Biochemist: The target is an ArsR/SmtB family transcription factor from Microbacteriaceae: MERSILVDSTATPAITPEDADVARAVRVLALLAEPTRFRIILATQYGPMSVNHLADIVERSPAAVSQHLAKLRAAGLVRRESHGNQAFYSAVDEHAIAIAHAVAMQAEHHADGTSSQHHAGENPT

The starting nanobody, numbered sequentially along its chain, is: QVQLVESGGGSVQAGGSLRLSCAASGNTYSIQVMGWFRQGPGKEREGVASIIRIADLKYYTDSVKGRFTISQDNAKNTIYLQMNSLKPEDTAMYFCAGAPPGSGPLDIPESYAYWGRGTQVTVSS

In silico complex, binder last:
Amino acid sequence: MERSILVDSTATPAITPEDADVARAVRVLALLAEPTRFRIILATQYGPMSVNHLADIVERSPAAVSQHLAKLRAAGLVRRESHGNQAFYSAVDEHAIAIAHAVAMQAEHHADGTSSQHHAGENPT
Amino acid sequence: QVQLVESGGGSVQAGGSLRLSCAASGNTYSIQVMGWFRQGPGKEREGVASIIRIADLKYYTDSVKGRFTISQDNAKNTIYLQMNSLKPEDTAMYFCAGAPPGSGPLDIPESYAYWGRGTQVTVSS
Repeated sequence: MERSILVDSTATPAITPEDADVARAVRVLALLAEPTRFRIILATQYGPMSVNHLADIVERSPAAVSQHLAKLRAAGLVRRESHGNQAFYSAVDEHAIAIAHAVAMQAEHHADGTSSQHHAGENPT
Repeated sequence: QVQLVESGGGSVQAGGSLRLSCAASGNTYSIQVMGWFRQGPGKEREGVASIIRIADLKYYTDSVKGRFTISQDNAKNTIYLQMNSLKPEDTAMYFCAGAPPGSGPLDIPESYAYWGRGTQVTVSS
């Protein structure tokens, strides 16, 4: 005798609000796992910035920066504004900004040696 | 509890070079961006160059691109402004400024929480 299984014929399994938040967080991490997009988020938290200014800051072509901005904008991580005939971008997603900042601070602590053992320096002062 | 101290100002003939320094002391963990502003005679204070300390991301106003270079020495909590090909219109009081994360646009004085006293740069023709 096979055991009956209740199947919801209308759907894939429902995503709970908590599962949707985790999926969004993971998507943000995936978008930030590219060095240029990571730098763009760090820079645009001080926006608004034009594509040309971002290209200079992140040392990439304006075309490459525009492609990265399109991905970030589609995911709701940056906002585009027009001022005259130029487009300007600002980082607007608090989750992406907080993640980028926390990871950047962690990287600074490792380079700064604040989290290291005392093996790197025997300087008494 | 943050103190910013500029040095390296002076007088130079057009075409010359100067290097400004700004040493930060106190609770420098609250400073995630540092930059240079200048104020010429009868003019508003304007942004010159800024650096987002983590990731070494640099921003320049258009009038100094290619002539000025901002840099940092994280071990000394110091930023620098190398000014080459100086012009009489670069004559100004130069101020070091610092801000916490997400403070606002890099070229706007209101985005910055901490200020030095300034150092005078005079470029004669």

Structural biologist: Every structure and binding effect here is computed, not measured.

Biochemist: The first candidate swaps Y to L at position 59, in CDR2. How does it fare?

Structural biologist: The swap is computed to be favorable, so this becomes the parent. Leucine rests against the target's H53 and I57, as tyrosine does. A smaller aliphatic group may fit this patch better, though the contacts alone don't show why.

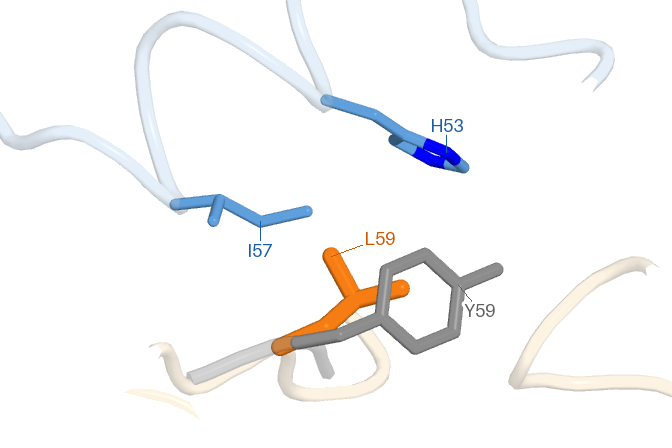
Y to L at position 59 beside the target's H53 and I57, with the old side chain gray, the new one orange and target residues blue. Dashes in these pictures mark polar contacts in a single prediction; the text follows the consensus of the predictions, so the two can differ.

Biochemist: What about G to D at position 102 with L to V at position 106, both in CDR3?

Structural biologist: That pair is computed to be strongly unfavorable. Aspartate, like glycine, only grazes the target's Q45 and Y46. The shorter valine keeps leucine's contact with Y46 but misses the target's M49, and binder L59 loses the target's H53. Either swap could be responsible.

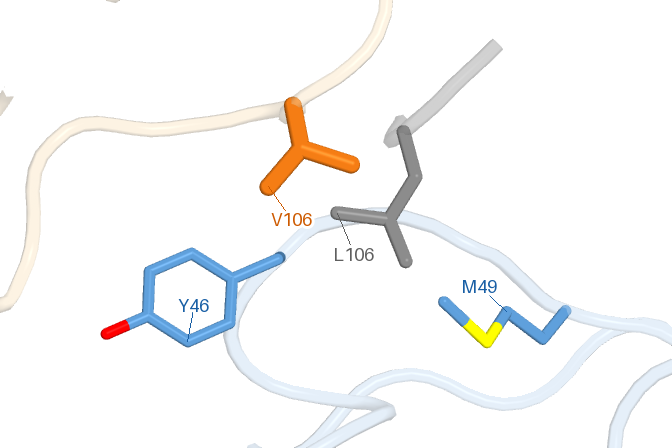
L to V at position 106, with the target's Y46 and M49.

Biochemist: And P to R at position 101, in CDR3?

Structural biologist: It is computed to be favorable and is carried forward. Proline only brushes the target's Q45 and Y46, whereas arginine lies against its Q45 and H101. A long side chain with a polar tip plausibly suits these polar neighbors.

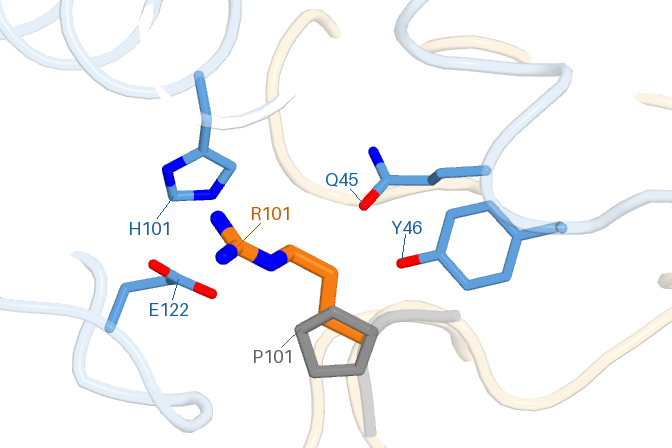
P to R at position 101, with the target's Q45, Y46, H101 and E122.

Biochemist: Suppose we combine I to Y at position 31, in CDR1, with P to V at position 105, in CDR3.

Structural biologist: The combination is computed to be very unfavorable, and no reliable binding arrangement emerges. In the parent, I31 has no lasting target contact and P105 skims the target's Y46, G47 and P48. Added bulk or lost proline rigidity might disturb the loops.

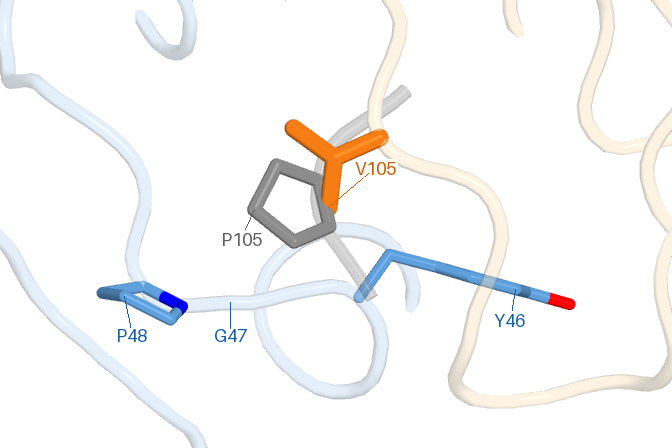
P to V at position 105, overlaid on the parent's pose, with the target's Y46, G47 and P48.

Biochemist: How does Q to T at position 32, in CDR1, compare?

Structural biologist: It is computed to be unfavorable. Glutamine lightly touches the target's Y46 and H101, while threonine hydrogen-bonds to Y46. The contacts don't explain the decline, and they show that a new hydrogen bond need not improve a design.

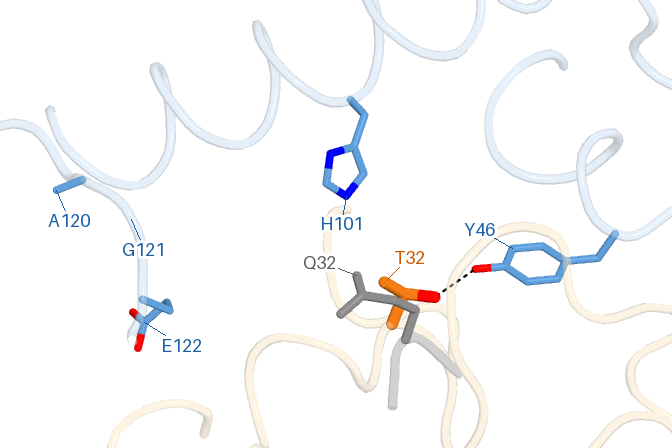
Q to T at position 32, with the target's Y46, H101 and E122.

Biochemist: What happens with I to L at position 52, in CDR2?

Structural biologist: This is computed to be highly unfavorable. Isoleucine nestles against the target's A43 and Y46, but with leucine the complex cannot be placed with confidence. The two are the same size and branch differently, so exact shape probably matters here.

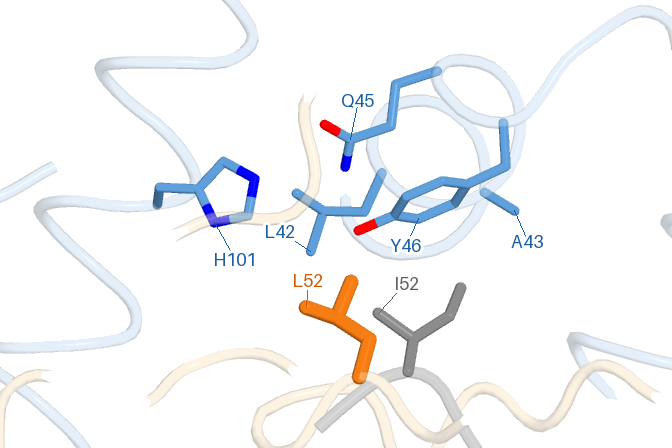
I to L at position 52, with the target's L42, A43 and Y46.

Biochemist: And I to N at position 31?

Structural biologist: That is computed to be markedly unfavorable. Neither residue holds a target contact, yet the nanobody shifts. Its Y29 gains the target's M105, while its L59 loses H53 and its R101 loses packing against Q45. Position 31 may act indirectly, by shaping CDR1.

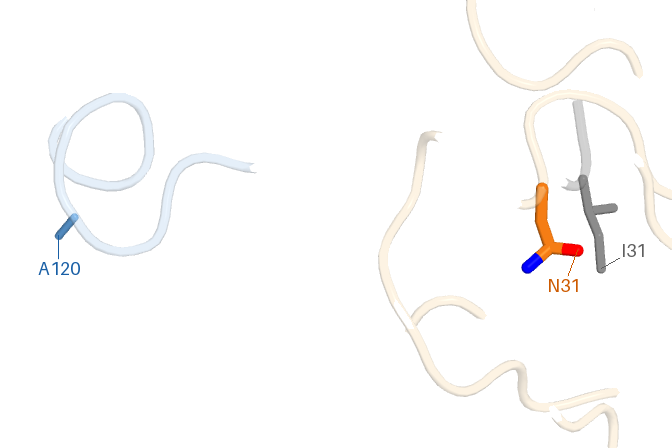
I to N at position 31, with the target's A120.

Biochemist: Take I to V at position 31 together with Q to D at position 32.

Structural biologist: Together they are computed to be favorable, giving a new parent. Valine stays clear of the target, and aspartate grazes its Y46 and H101 much as glutamine does. Elsewhere, binder R101 gains a hydrogen bond to the target's Q45. The pair may help position that arginine, but neither swap can be credited alone.

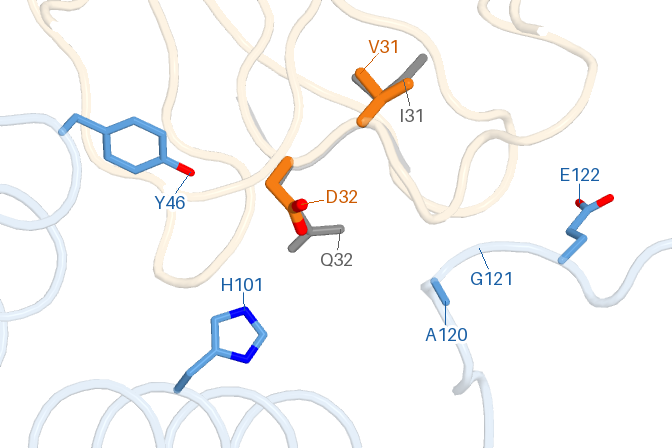
Q to D at position 32 and I to V at position 31, with the target's Y46, H101 and A120.

Biochemist: What does G to L at position 102 do?

Structural biologist: It is computed to be strongly unfavorable, leaving no dependable model of the complex. Glycine just touches the target's Q45 and Y46. There may be no room for a side chain, or the loop may need glycine's backbone freedom.

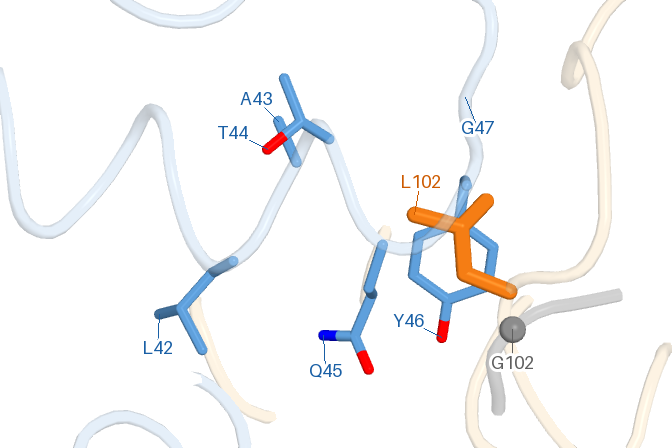
G to L at position 102, overlaid on the parent's pose, with the target's Q45, Y46 and G47.

Biochemist: How about I to V at position 52?

Structural biologist: The effect is computed to be very unfavorable. Valine keeps the target's Y46 but loses A43. Binder L57 picks up the target's L42 and A43, while binder L59 loses H53. Valine branches like isoleucine but is shorter, so the site seems to need both length and shape.

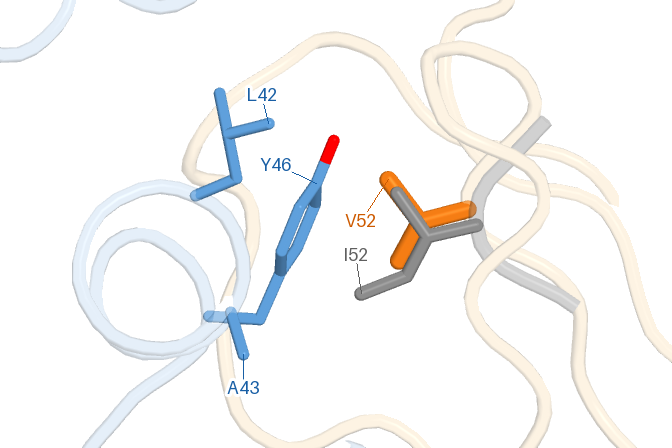
I to V at position 52, with the target's L42, A43 and Y46.

Biochemist: Consider D to K at position 32 with G to I at position 102.

Structural biologist: This candidate is computed to be heavily unfavorable, and its placement is uncertain. Both original residues lightly touch the target's Y46. The result fits a need for glycine at 102, although reversing the charge at 32 could also contribute.

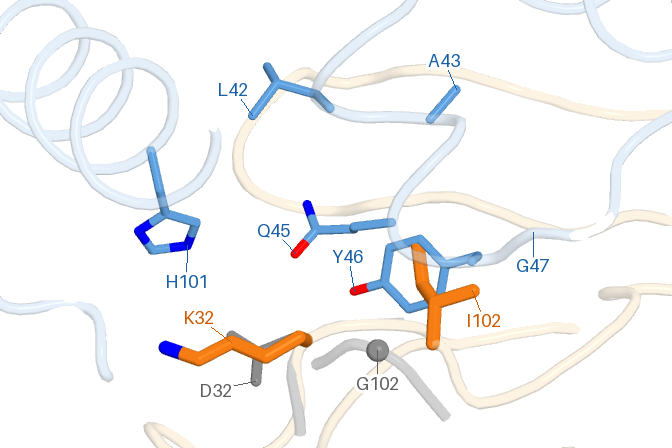
G to I at position 102 and D to K at position 32, overlaid on the parent's pose, with the target's Q45, Y46 and H101.

Biochemist: And S to T at position 103 plus G to D at position 104, in CDR3?

Structural biologist: They are computed to be strongly unfavorable, with no trustworthy pose. The parent's S103 and G104 skim the target's Y46, and G104 also brushes G47. Small residues may let the loop hug this surface.

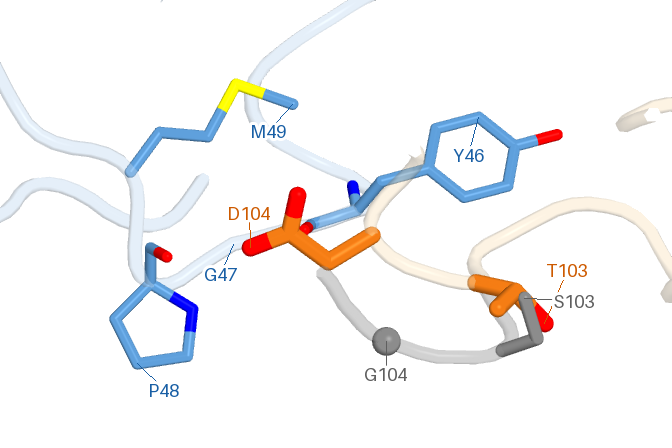
G to D at position 104 and S to T at position 103, overlaid on the parent's pose, with the target's Y46, G47 and P48.

Biochemist: What of Y to L at position 29, in CDR1, with P to Y at position 105?

Structural biologist: The pair is computed to be very unfavorable. Leucine loses tyrosine's contact with the target's P124, while the new Y105 lies against the target's G47 and P48, as proline does. The nanobody moves, its R101 loses the hydrogen bond to the target's Q45, and its L106 loses M49. The two swaps' effects can't be separated.

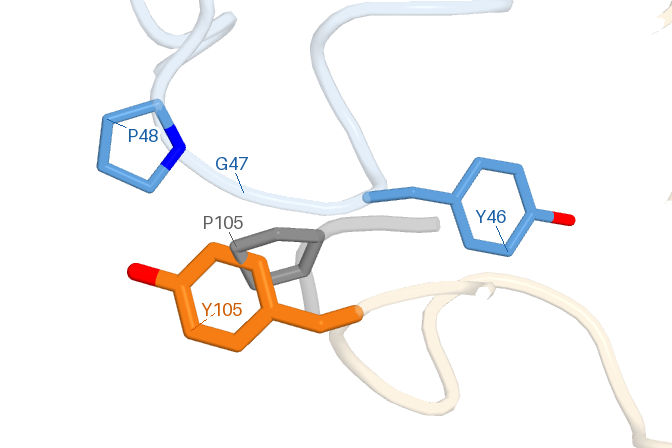
P to Y at position 105, with the target's Y46, G47 and P48.

Biochemist: Now Y to R at position 29 with L to E at position 106?

Structural biologist: These are computed to be highly unfavorable. Arginine misses the target's P124, and glutamate keeps Y46 but loses M49. The pose shifts, costing binder L59 the target's H53 and binder R101 its hydrogen bond to Q45. A charge probably suits this hydrophobic patch less than leucine, though the swap at 29 may matter too.

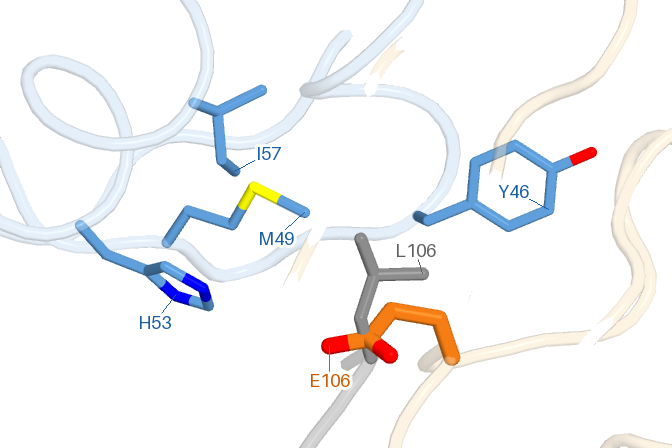
L to E at position 106, with the target's Y46 and M49.

Biochemist: What comes of T to F at position 28, in CDR1, and G to K at position 104?

Structural biologist: That is computed to be unfavorable. Position 28 has no stable target contact either way, while lysine presses on the target's Y46, which glycine only brushes. The nanobody shifts: its D32 gains hydrogen bonds to the target's Y46 and H101, but its I52 loses A43 and its L59 loses H53. The lost packing may outweigh the gains.

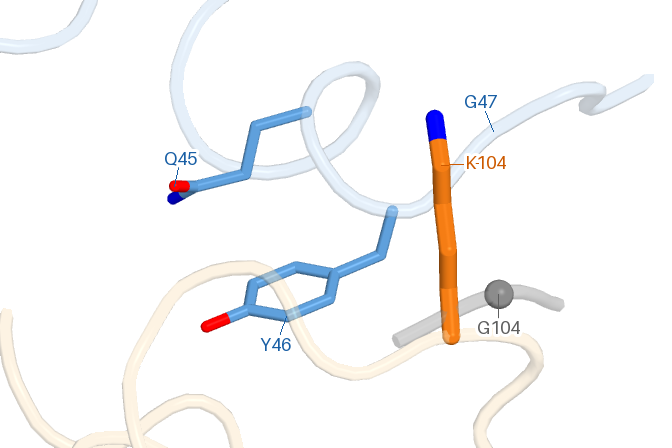
G to K at position 104, with the target's Q45, Y46 and G47.

Biochemist: And L to G at position 57, in CDR2?

Structural biologist: It is computed to be strongly unfavorable. Leucine sits against the target's R39 and I57, which glycine hardly reaches. The pose moves, and despite new hydrogen bonds elsewhere, binder R101 loses its bond to the target's Q45. Leucine's bulk likely helps seat CDR2.

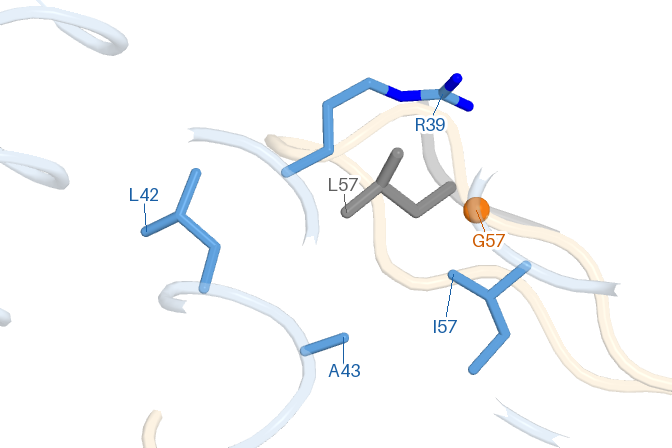
L to G at position 57, with the target's R39, A43 and I57.

Biochemist: Which design is best overall?

Structural biologist: The one carrying I to V at position 31, Q to D at position 32, Y to L at position 59 and P to R at position 101. It is computed to be far more favorable than the start, with a confidently modelled interface.

Its sequence is: QVQLVESGGGSVQAGGSLRLSCAASGNTYSVDVMGWFRQGPGKEREGVASIIRIADLKLYTDSVKGRFTISQDNAKNTIYLQMNSLKPEDTAMYFCAGAPRGSGPLDIPESYAYWGRGTQVTVSS

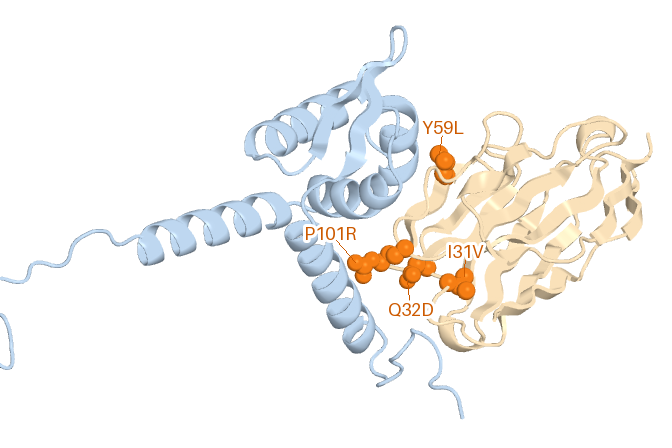
The final complex, with the target pale blue, the binder pale orange and side chains that differ from the start as orange spheres.

Biochemist: So what does this target want from a binder?

Structural biologist: The predictions favor well-fitted hydrophobic side chains around the target's Y46, supplied by binder V33, I52 and L106, with I52 also reaching A43 and L106 reaching M49. Along the target's helices, binder I54 covers H101, A104 and M105, binder L57 covers R39 and I57, and binder L59 covers H53 and I57. Binder P105 meets the target's G47 and P48, and binder Y29 meets its P124.

For polar contacts, they favor arginine at binder position 101, hydrogen-bonded to the target's Q45 and H101, with V31 and D32 as a pair in CDR1. Framework K65 forms a salt bridge with the target's D56, though no swap tests it.

They disfavor reshaping or shortening the binder's I52, stripping the side chain from its L57, putting asparagine at 31 and adding bulk at G102. Combined swaps also suggest keeping the binder's 103 and 104 small and retaining Y29, P105 and L106. Extra hydrogen bonds do not appear to compensate for disturbed packing.